Researcher: A tryptophan on a helix stands out at this site on phospholipase A2 from Pteropodinae bats. The binder is a nanobody.

Target: MKGLLILAWFLACGVHTVPGSLLNLMWMIEEVTGKNALINYAFYGCYCGWGGHGTPKDATDWCCWEHDRCYGRMEDNGCKYWTIYKHRVTRGLVTCERGSRCQMGLCNCDRKLVYCLKKNLRSYNNRYRHFPSFCCT

Starting nanobody: QVQLQESGGGLVQAGGSLRLSCAVSGITISTYNMTWYRQAPGKQRELVAIIFSDGDKRMADSAKGRFTISRDNTKNTVYLQMDNLKPEDTAVYYCHANRGDYNYWGQGTQVTVSS

Folding the sequences together gives this model.
Amino acid sequence: MKGLLILAWFLACGVHTVPGSLLNLMWMIEEVTGKNALINYAFYGCYCGWGGHGTPKDATDWCCWEHDRCYGRMEDNGCKYWTIYKHRVTRGLVTCERGSRCQMGLCNCDRKLVYCLKKNLRSYNNRYRHFPSFCCT
Amino acid sequence: QVQLQESGGGLVQAGGSLRLSCAVSGITISTYNMTWYRQAPGKQRELVAIIFSDGDKRMADSAKGRFTISRDNTKNTVYLQMDNLKPEDTAVYYCHANRGDYNYWGQGTQVTVSS
Repeated sequence: MKGLLILAWFLACGVHTVPGSLLNLMWMIEEVTGKNALINYAFYGCYCGWGGHGTPKDATDWCCWEHDRCYGRMEDNGCKYWTIYKHRVTRGLVTCERGSRCQMGLCNCDRKLVYCLKKNLRSYNNRYRHFPSFCCT
Repeated sequence: QVQLQESGGGLVQAGGSLRLSCAVSGITISTYNMTWYRQAPGKQRELVAIIFSDGDKRMADSAKGRFTISRDNTKNTVYLQMDNLKPEDTAVYYCHANRGDYNYWGQGTQVTVSS
């Protein structure tokens, strides 16, 4: 989820060039959930956005908690979260295109996230959309 | 004053079962997110299972298929059913309640799984 915050900062600062790796996650979220990624997920709860702390606030925040752990395993295995991968979405189904171990692994982390977010859209809580991190314990 | 009291820990052989209870006073658990954490000696505290105030339940990967979280709002009590216990499940188990800025912790109950 760190990529969403970095992307928001880049766009807010008027940067015309955004790393393609940040766009992978943003577009997959929007393609699968139908929600704008930066508005709805960049600051959600304790784990959507930056890697956080405390107890996840709801099922949506849990999805981000799991995603942070998935990225942590990728990082432990030498994969950079800014690795660019290719994906396709057809009728809500995400296909990770053939690539390196890191490309496939990061794509799979993101795919699991977006399926989890979509599954839990009904419990998405606007009160958590801009949740302050100091409230995460 | 809010009090969370864990019970049901003890010594059990591998493959056995235990049911932990967290009896809560001073708050109504149905409006809180209730979580079980555990901490083995020399290790970081880790989340095991959570039941959100709306009743939705999630389990950490280490607990999936073996542990079940539940609550009884009439008894103001949260449970952790632990089946097929393994020696690596040996830890102090803590009950935690959270709503917004409010966080409350129990004192913990020891679970020891012998091989």

How do they meet?

Modeller: Every structure and outcome here is a computed prediction, with nothing measured in a lab. That tryptophan, target W62, lies against binder L47, I50 and R58. Binder F52 covers target K57, D58 and A59, while binder Y37 hydrogen-bonds to target T55. Numbering is sequential along each chain, not an antibody scheme. Each step changes the baseline, the best nanobody so far.

Researcher: What does T to Y at position 35, in CDR1, do?

Modeller: Predicted binding is sharply reduced. T35 only grazes target T55, and the tyrosine variant has no reliable pose. The ring may be too bulky here.

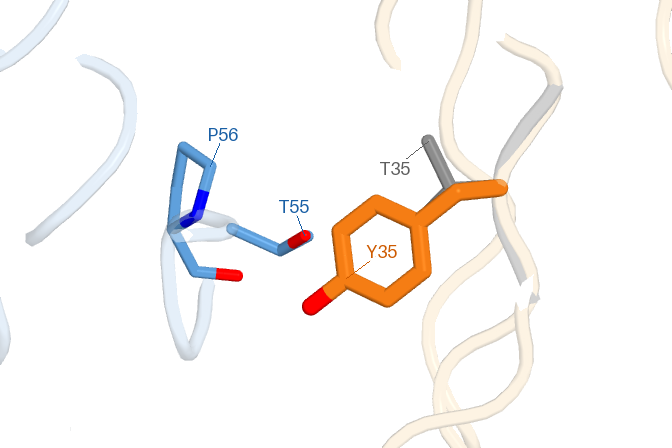
T to Y at position 35, overlaid on the baseline pose, with the old side chain gray, the new orange, and target T55 and P56 blue. Here and below, any dashes link polar atoms that lie close in one sampled model; the discussion ignores those that don't recur across predictions.

Researcher: And R to Q at position 58, in CDR2?

Modeller: Predicted affinity falls steeply. Arginine rests on target W62 and hydrogen-bonds to target N120. The shorter glutamine may be unable to do both, though its complex is too uncertain to tell.

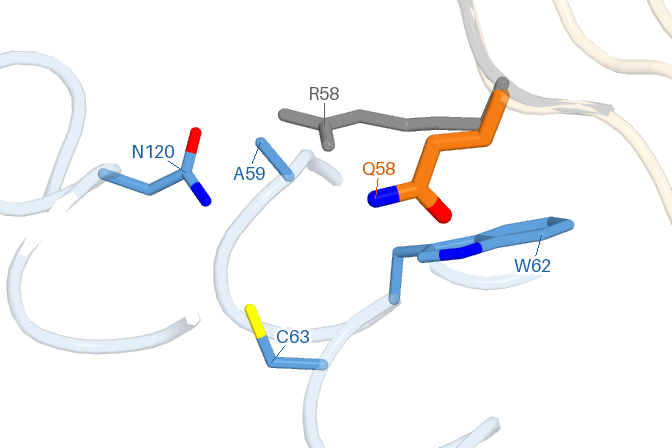
R to Q at position 58, overlaid on the baseline pose near target W62 and N120.

Researcher: N to Q at position 103, in CDR3?

Modeller: Predicted binding is essentially unchanged, so N103 stays. Its hydrogen bond to target T137 becomes packing. Binder N98 gains a bond to that threonine while binder G100 loses one to target K57, perhaps an even trade.

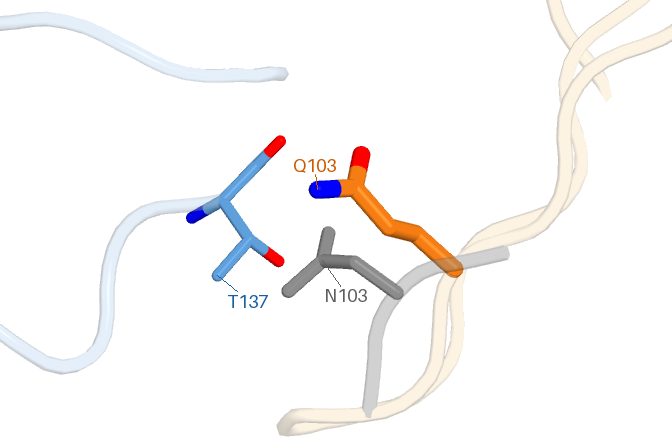
N to Q at position 103, beside target T137.

Researcher: What about T to V at position 35?

Modeller: Predicted affinity falls a long way. The light touch on target T55 gives way to an uncertain pose. Valine is about threonine's size, which suggests the hydroxyl matters as well as bulk.

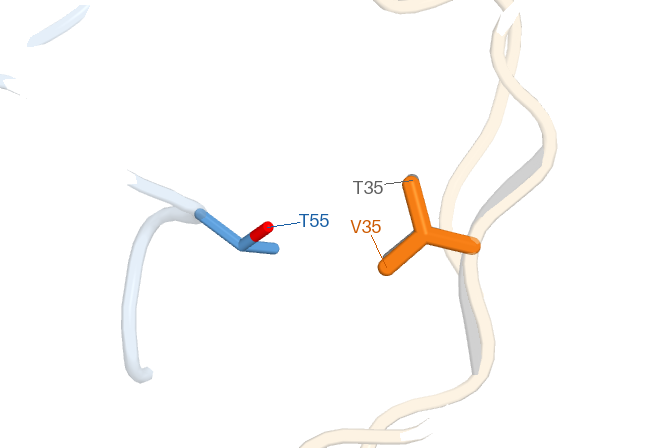
T to V at position 35, overlaid on the baseline pose near target T55.

Researcher: N to E at position 33, in CDR1?

Modeller: This greatly reduces predicted binding. N33 hydrogen-bonds to the backbone of target K57, whereas the glutamate variant cannot be placed reliably. A short, neutral amide probably fits that backbone better.

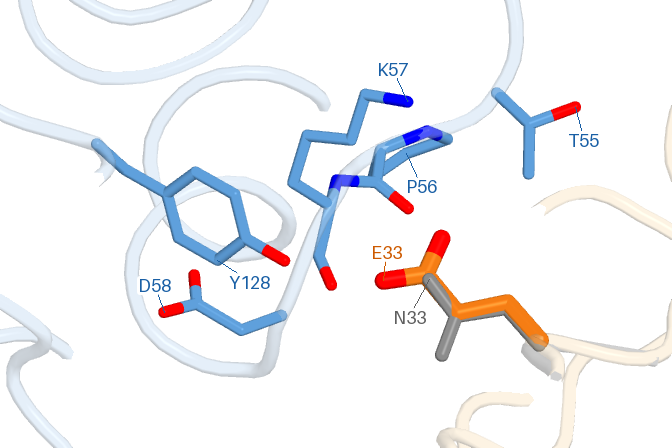
N to E at position 33, overlaid on the baseline pose near target P56, K57 and D58.

Researcher: D to Q at position 56, in CDR2?

Modeller: Predicted affinity rises sharply, and Q56 enters the baseline. Aspartate only brushes target A59 and N120, while glutamine hydrogen-bonds to target S123. Both the extra reach and the removal of a charge may help.

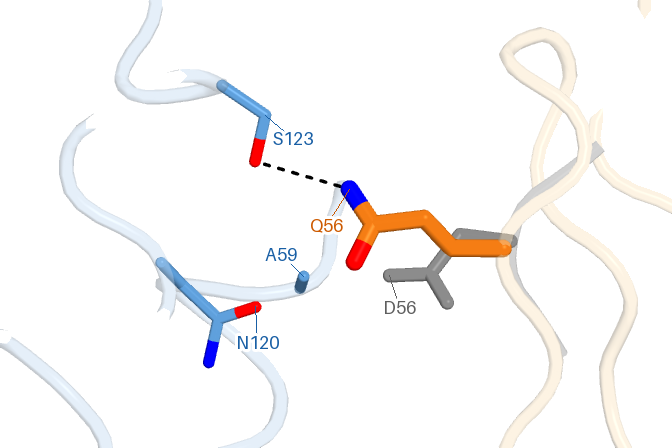
D to Q at position 56, with target A59, N120 and S123.

Researcher: How about T to Y at position 35 with M to Y at position 59, in CDR2?

Modeller: Together they leave predicted binding much reduced. Binder Y35 presses against target T55 and bonds to the backbone of target P56, but binder Y37 loses its hydrogen bond to that threonine. Either residue at position 59 merely skims target W62 and E66. The earlier tyrosine result makes position 35 the likelier cause.

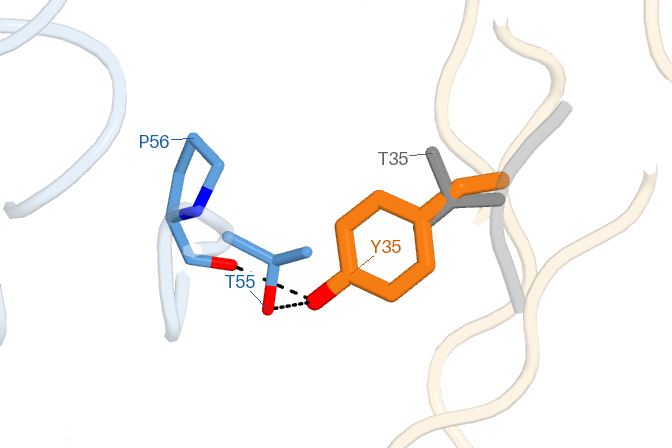
T to Y at position 35, with target T55 and P56.

Researcher: N to G at position 98 with G to S at position 100, both in CDR3?

Modeller: Predicted affinity holds about level, and neither is kept. Position 98 loses its hydrogen bond to target K57, while position 100 retains its backbone bond to that lysine. The N98 bond may be dispensable, unless serine compensates.

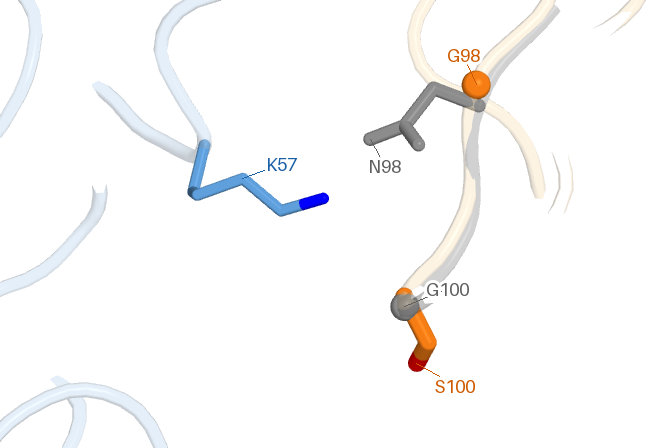
N to G at position 98 and G to S at position 100, with target K57.

Researcher: R to I at position 58?

Modeller: Predicted binding is heavily reduced. No dependable pose replaces arginine's contacts with target W62 and N120. Isoleucine is branched and has no polar tip, so it presumably cannot span the two.

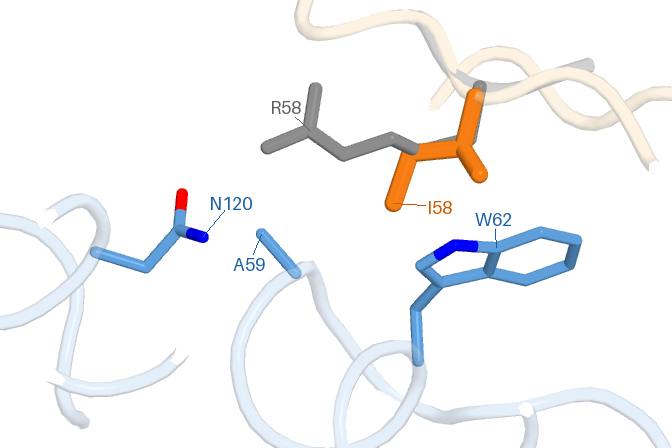
R to I at position 58, near target A59, W62 and N120.

Researcher: What follows from G to D at position 100?

Modeller: Predicted binding is improved, so D100 joins the baseline. The backbone bond to target K57 remains, and the new carboxylate forms a salt bridge with target R127. An acid seems to suit this basic patch.

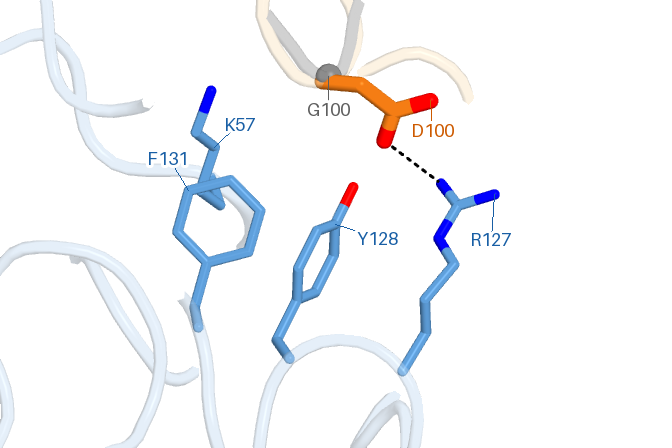
G to D at position 100, with target K57, R127 and F131.

Researcher: H to Q at position 96 with D to P at position 101, both in CDR3?

Modeller: Predicted affinity rises, and both carry forward. Glutamine turns histidine's faint contact with target T55 into a hydrogen bond, while proline gives up aspartate's packing on target C135. Binder T35 now rests on target T55, and binder D100 trades its previous bonds for a salt bridge with target K57. A closer fit around the threonine may help, but this step isolates neither change.

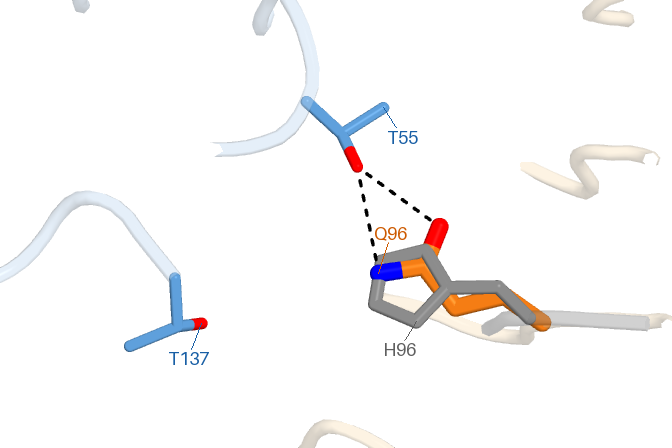
H to Q at position 96, with target T55 and T137.

Researcher: R to E at position 58?

Modeller: There is a large fall in predicted affinity. Glutamate still lies against target W62, but the bond to target N120 disappears, as do binder T35's packing and binder N103's hydrogen bond. Touching the tryptophan is apparently not enough.

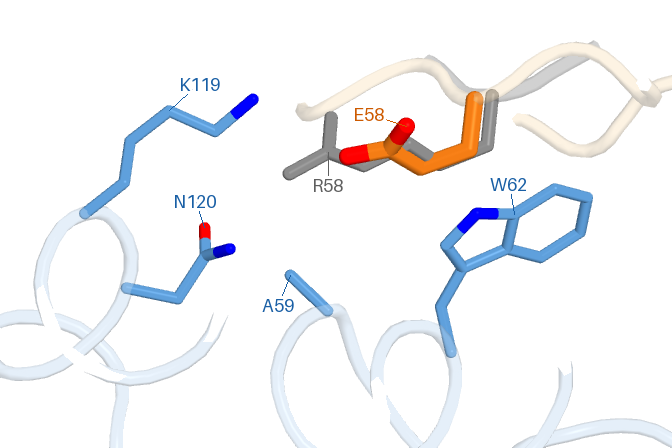
R to E at position 58, with target W62, K119 and N120.

Researcher: Q to S at position 56 with N to Y at position 103?

Modeller: The pair reduces predicted binding. Serine loses the bond to target S123. Where asparagine bonds only to target T137, tyrosine packs there and bonds to target K57 and the backbone of target C135 and T137. The loss at position 56 may outweigh those gains, though the effects cannot be separated.

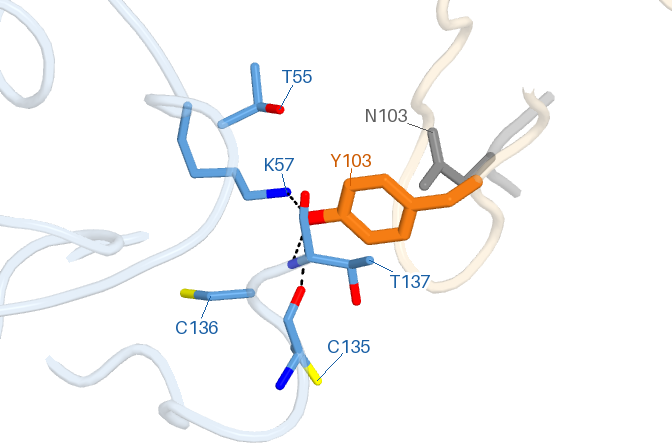
N to Y at position 103, with target K57, C135 and T137.

Researcher: D to E at position 100?

Modeller: Predicted binding is about unchanged, and D100 stays. Glutamate keeps aspartate's packing against target F131 but loses the salt bridge to target K57. Binder Q96 and N98 take over from N103 in bonding to target T137, which may compensate.

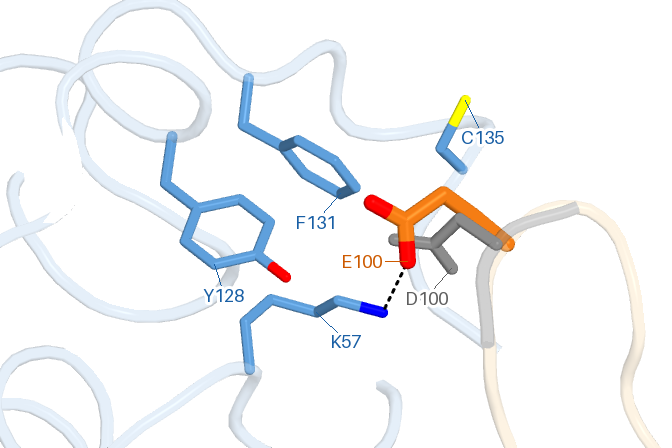
D to E at position 100, with target K57 and F131.

Researcher: And R to M at position 58?

Modeller: Predicted affinity falls. Methionine lies against target A59 and W62, plausibly mimicking arginine's flexible stem, but it makes no hydrogen bond to target N120.

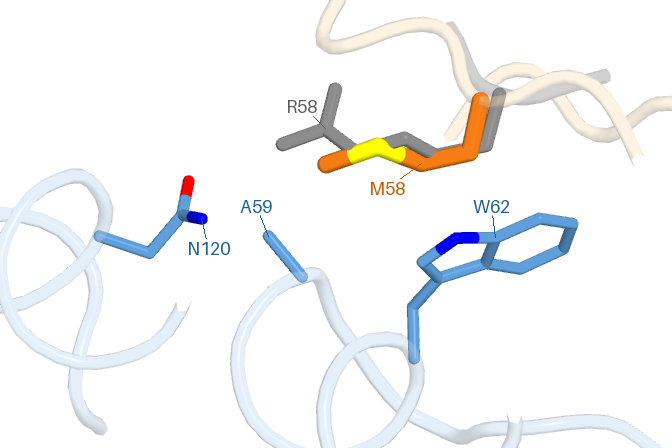
R to M at position 58, with target A59, W62 and N120.

Researcher: N to R at position 33 with Q to N at position 56?

Modeller: Predicted binding is strongly reduced. Binder R33 bonds to the target backbone at T55 and P56 instead of K57, and brings a positive charge near that lysine. Binder N56 loses target S123 and only grazes target A59. Repulsion and shorter reach could both contribute.

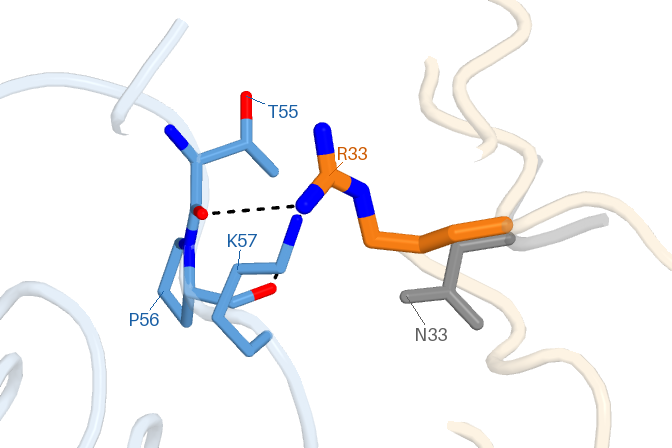
N to R at position 33, with target T55, P56 and K57.

Researcher: F to Y at position 52, in CDR2, with R to L at position 58?

Modeller: This step brings a steep fall in predicted affinity. Tyrosine adds bonds to the target backbone at P56 and D58 but leaves target A59. Leucine contacts target A59 and W62 without bonding to N120. Binder N33 and Q56 also lose their hydrogen bonds, and T35 its packing, suggesting a wider shift that either change could cause.

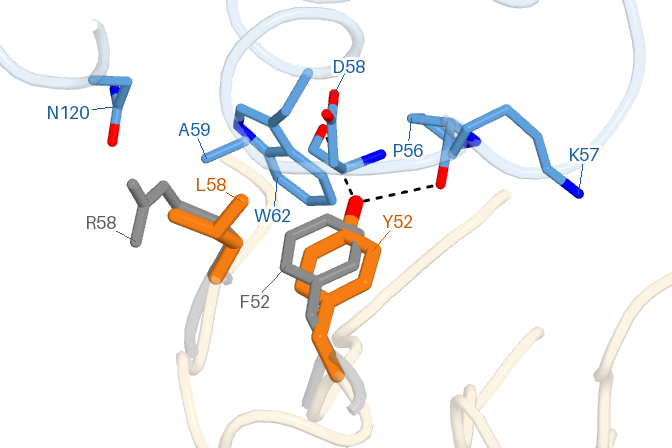
F to Y at position 52 and R to L at position 58, with target P56, D58, W62 and N120.

Researcher: N to F at position 33 with D to Y at position 100?

Modeller: Predicted binding is greatly reduced. Both original residues engage target K57, through a hydrogen bond to its backbone and a salt bridge. Two rings may suit that polar spot poorly, but there is no trustworthy pose to explain the result.

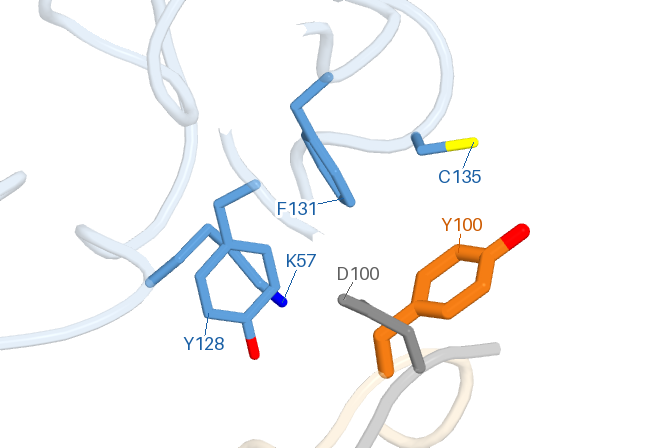
D to Y at position 100, near target K57 and F131.

Researcher: Which design is best overall?

Modeller: The one combining D to Q at position 56, H to Q at position 96, G to D at position 100 and D to P at position 101. Its predicted binding is greatly improved over the start, and its interface is confidently modelled.

Final nanobody: QVQLQESGGGLVQAGGSLRLSCAVSGITISTYNMTWYRQAPGKQRELVAIIFSDGQKRMADSAKGRFTISRDNTKNTVYLQMDNLKPEDTAVYYCQANRDPYNYWGQGTQVTVSS

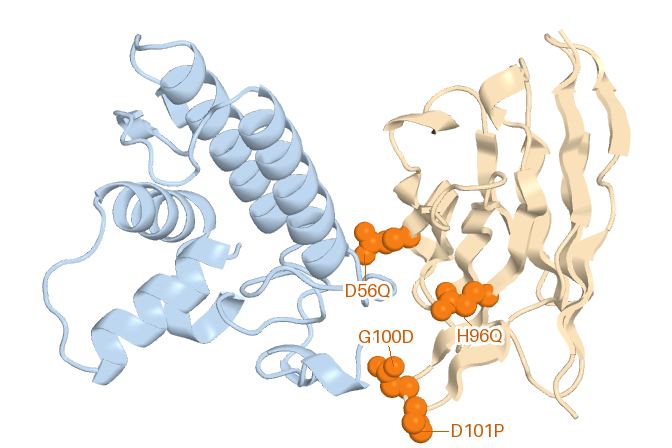
The final complex, with the target pale blue, the binder pale orange and side chains that differ from the start as orange spheres.

Researcher: So what does this target want from a binder?

Modeller: The predictions favor arginine at binder position 58, spanning target W62 and N120, and glutamine at 56, reaching target S123. Around target T55 and K57, they favor the binder's small polar N33 and T35, an acid at 100, and Q96 together with P101. Binder L47, I50 and F52 supply hydrophobic packing and Y37 a hydrogen bond, though none is varied alone. Binder positions 98 and 103 appear more tolerant.

The predictions argue against replacing binder R58, shortening Q56, putting valine or tyrosine at 35, or placing charged or bulky residues at 33. They also discourage adding contacts at the expense of the existing hydrogen bonds to target T55, N120 and S123.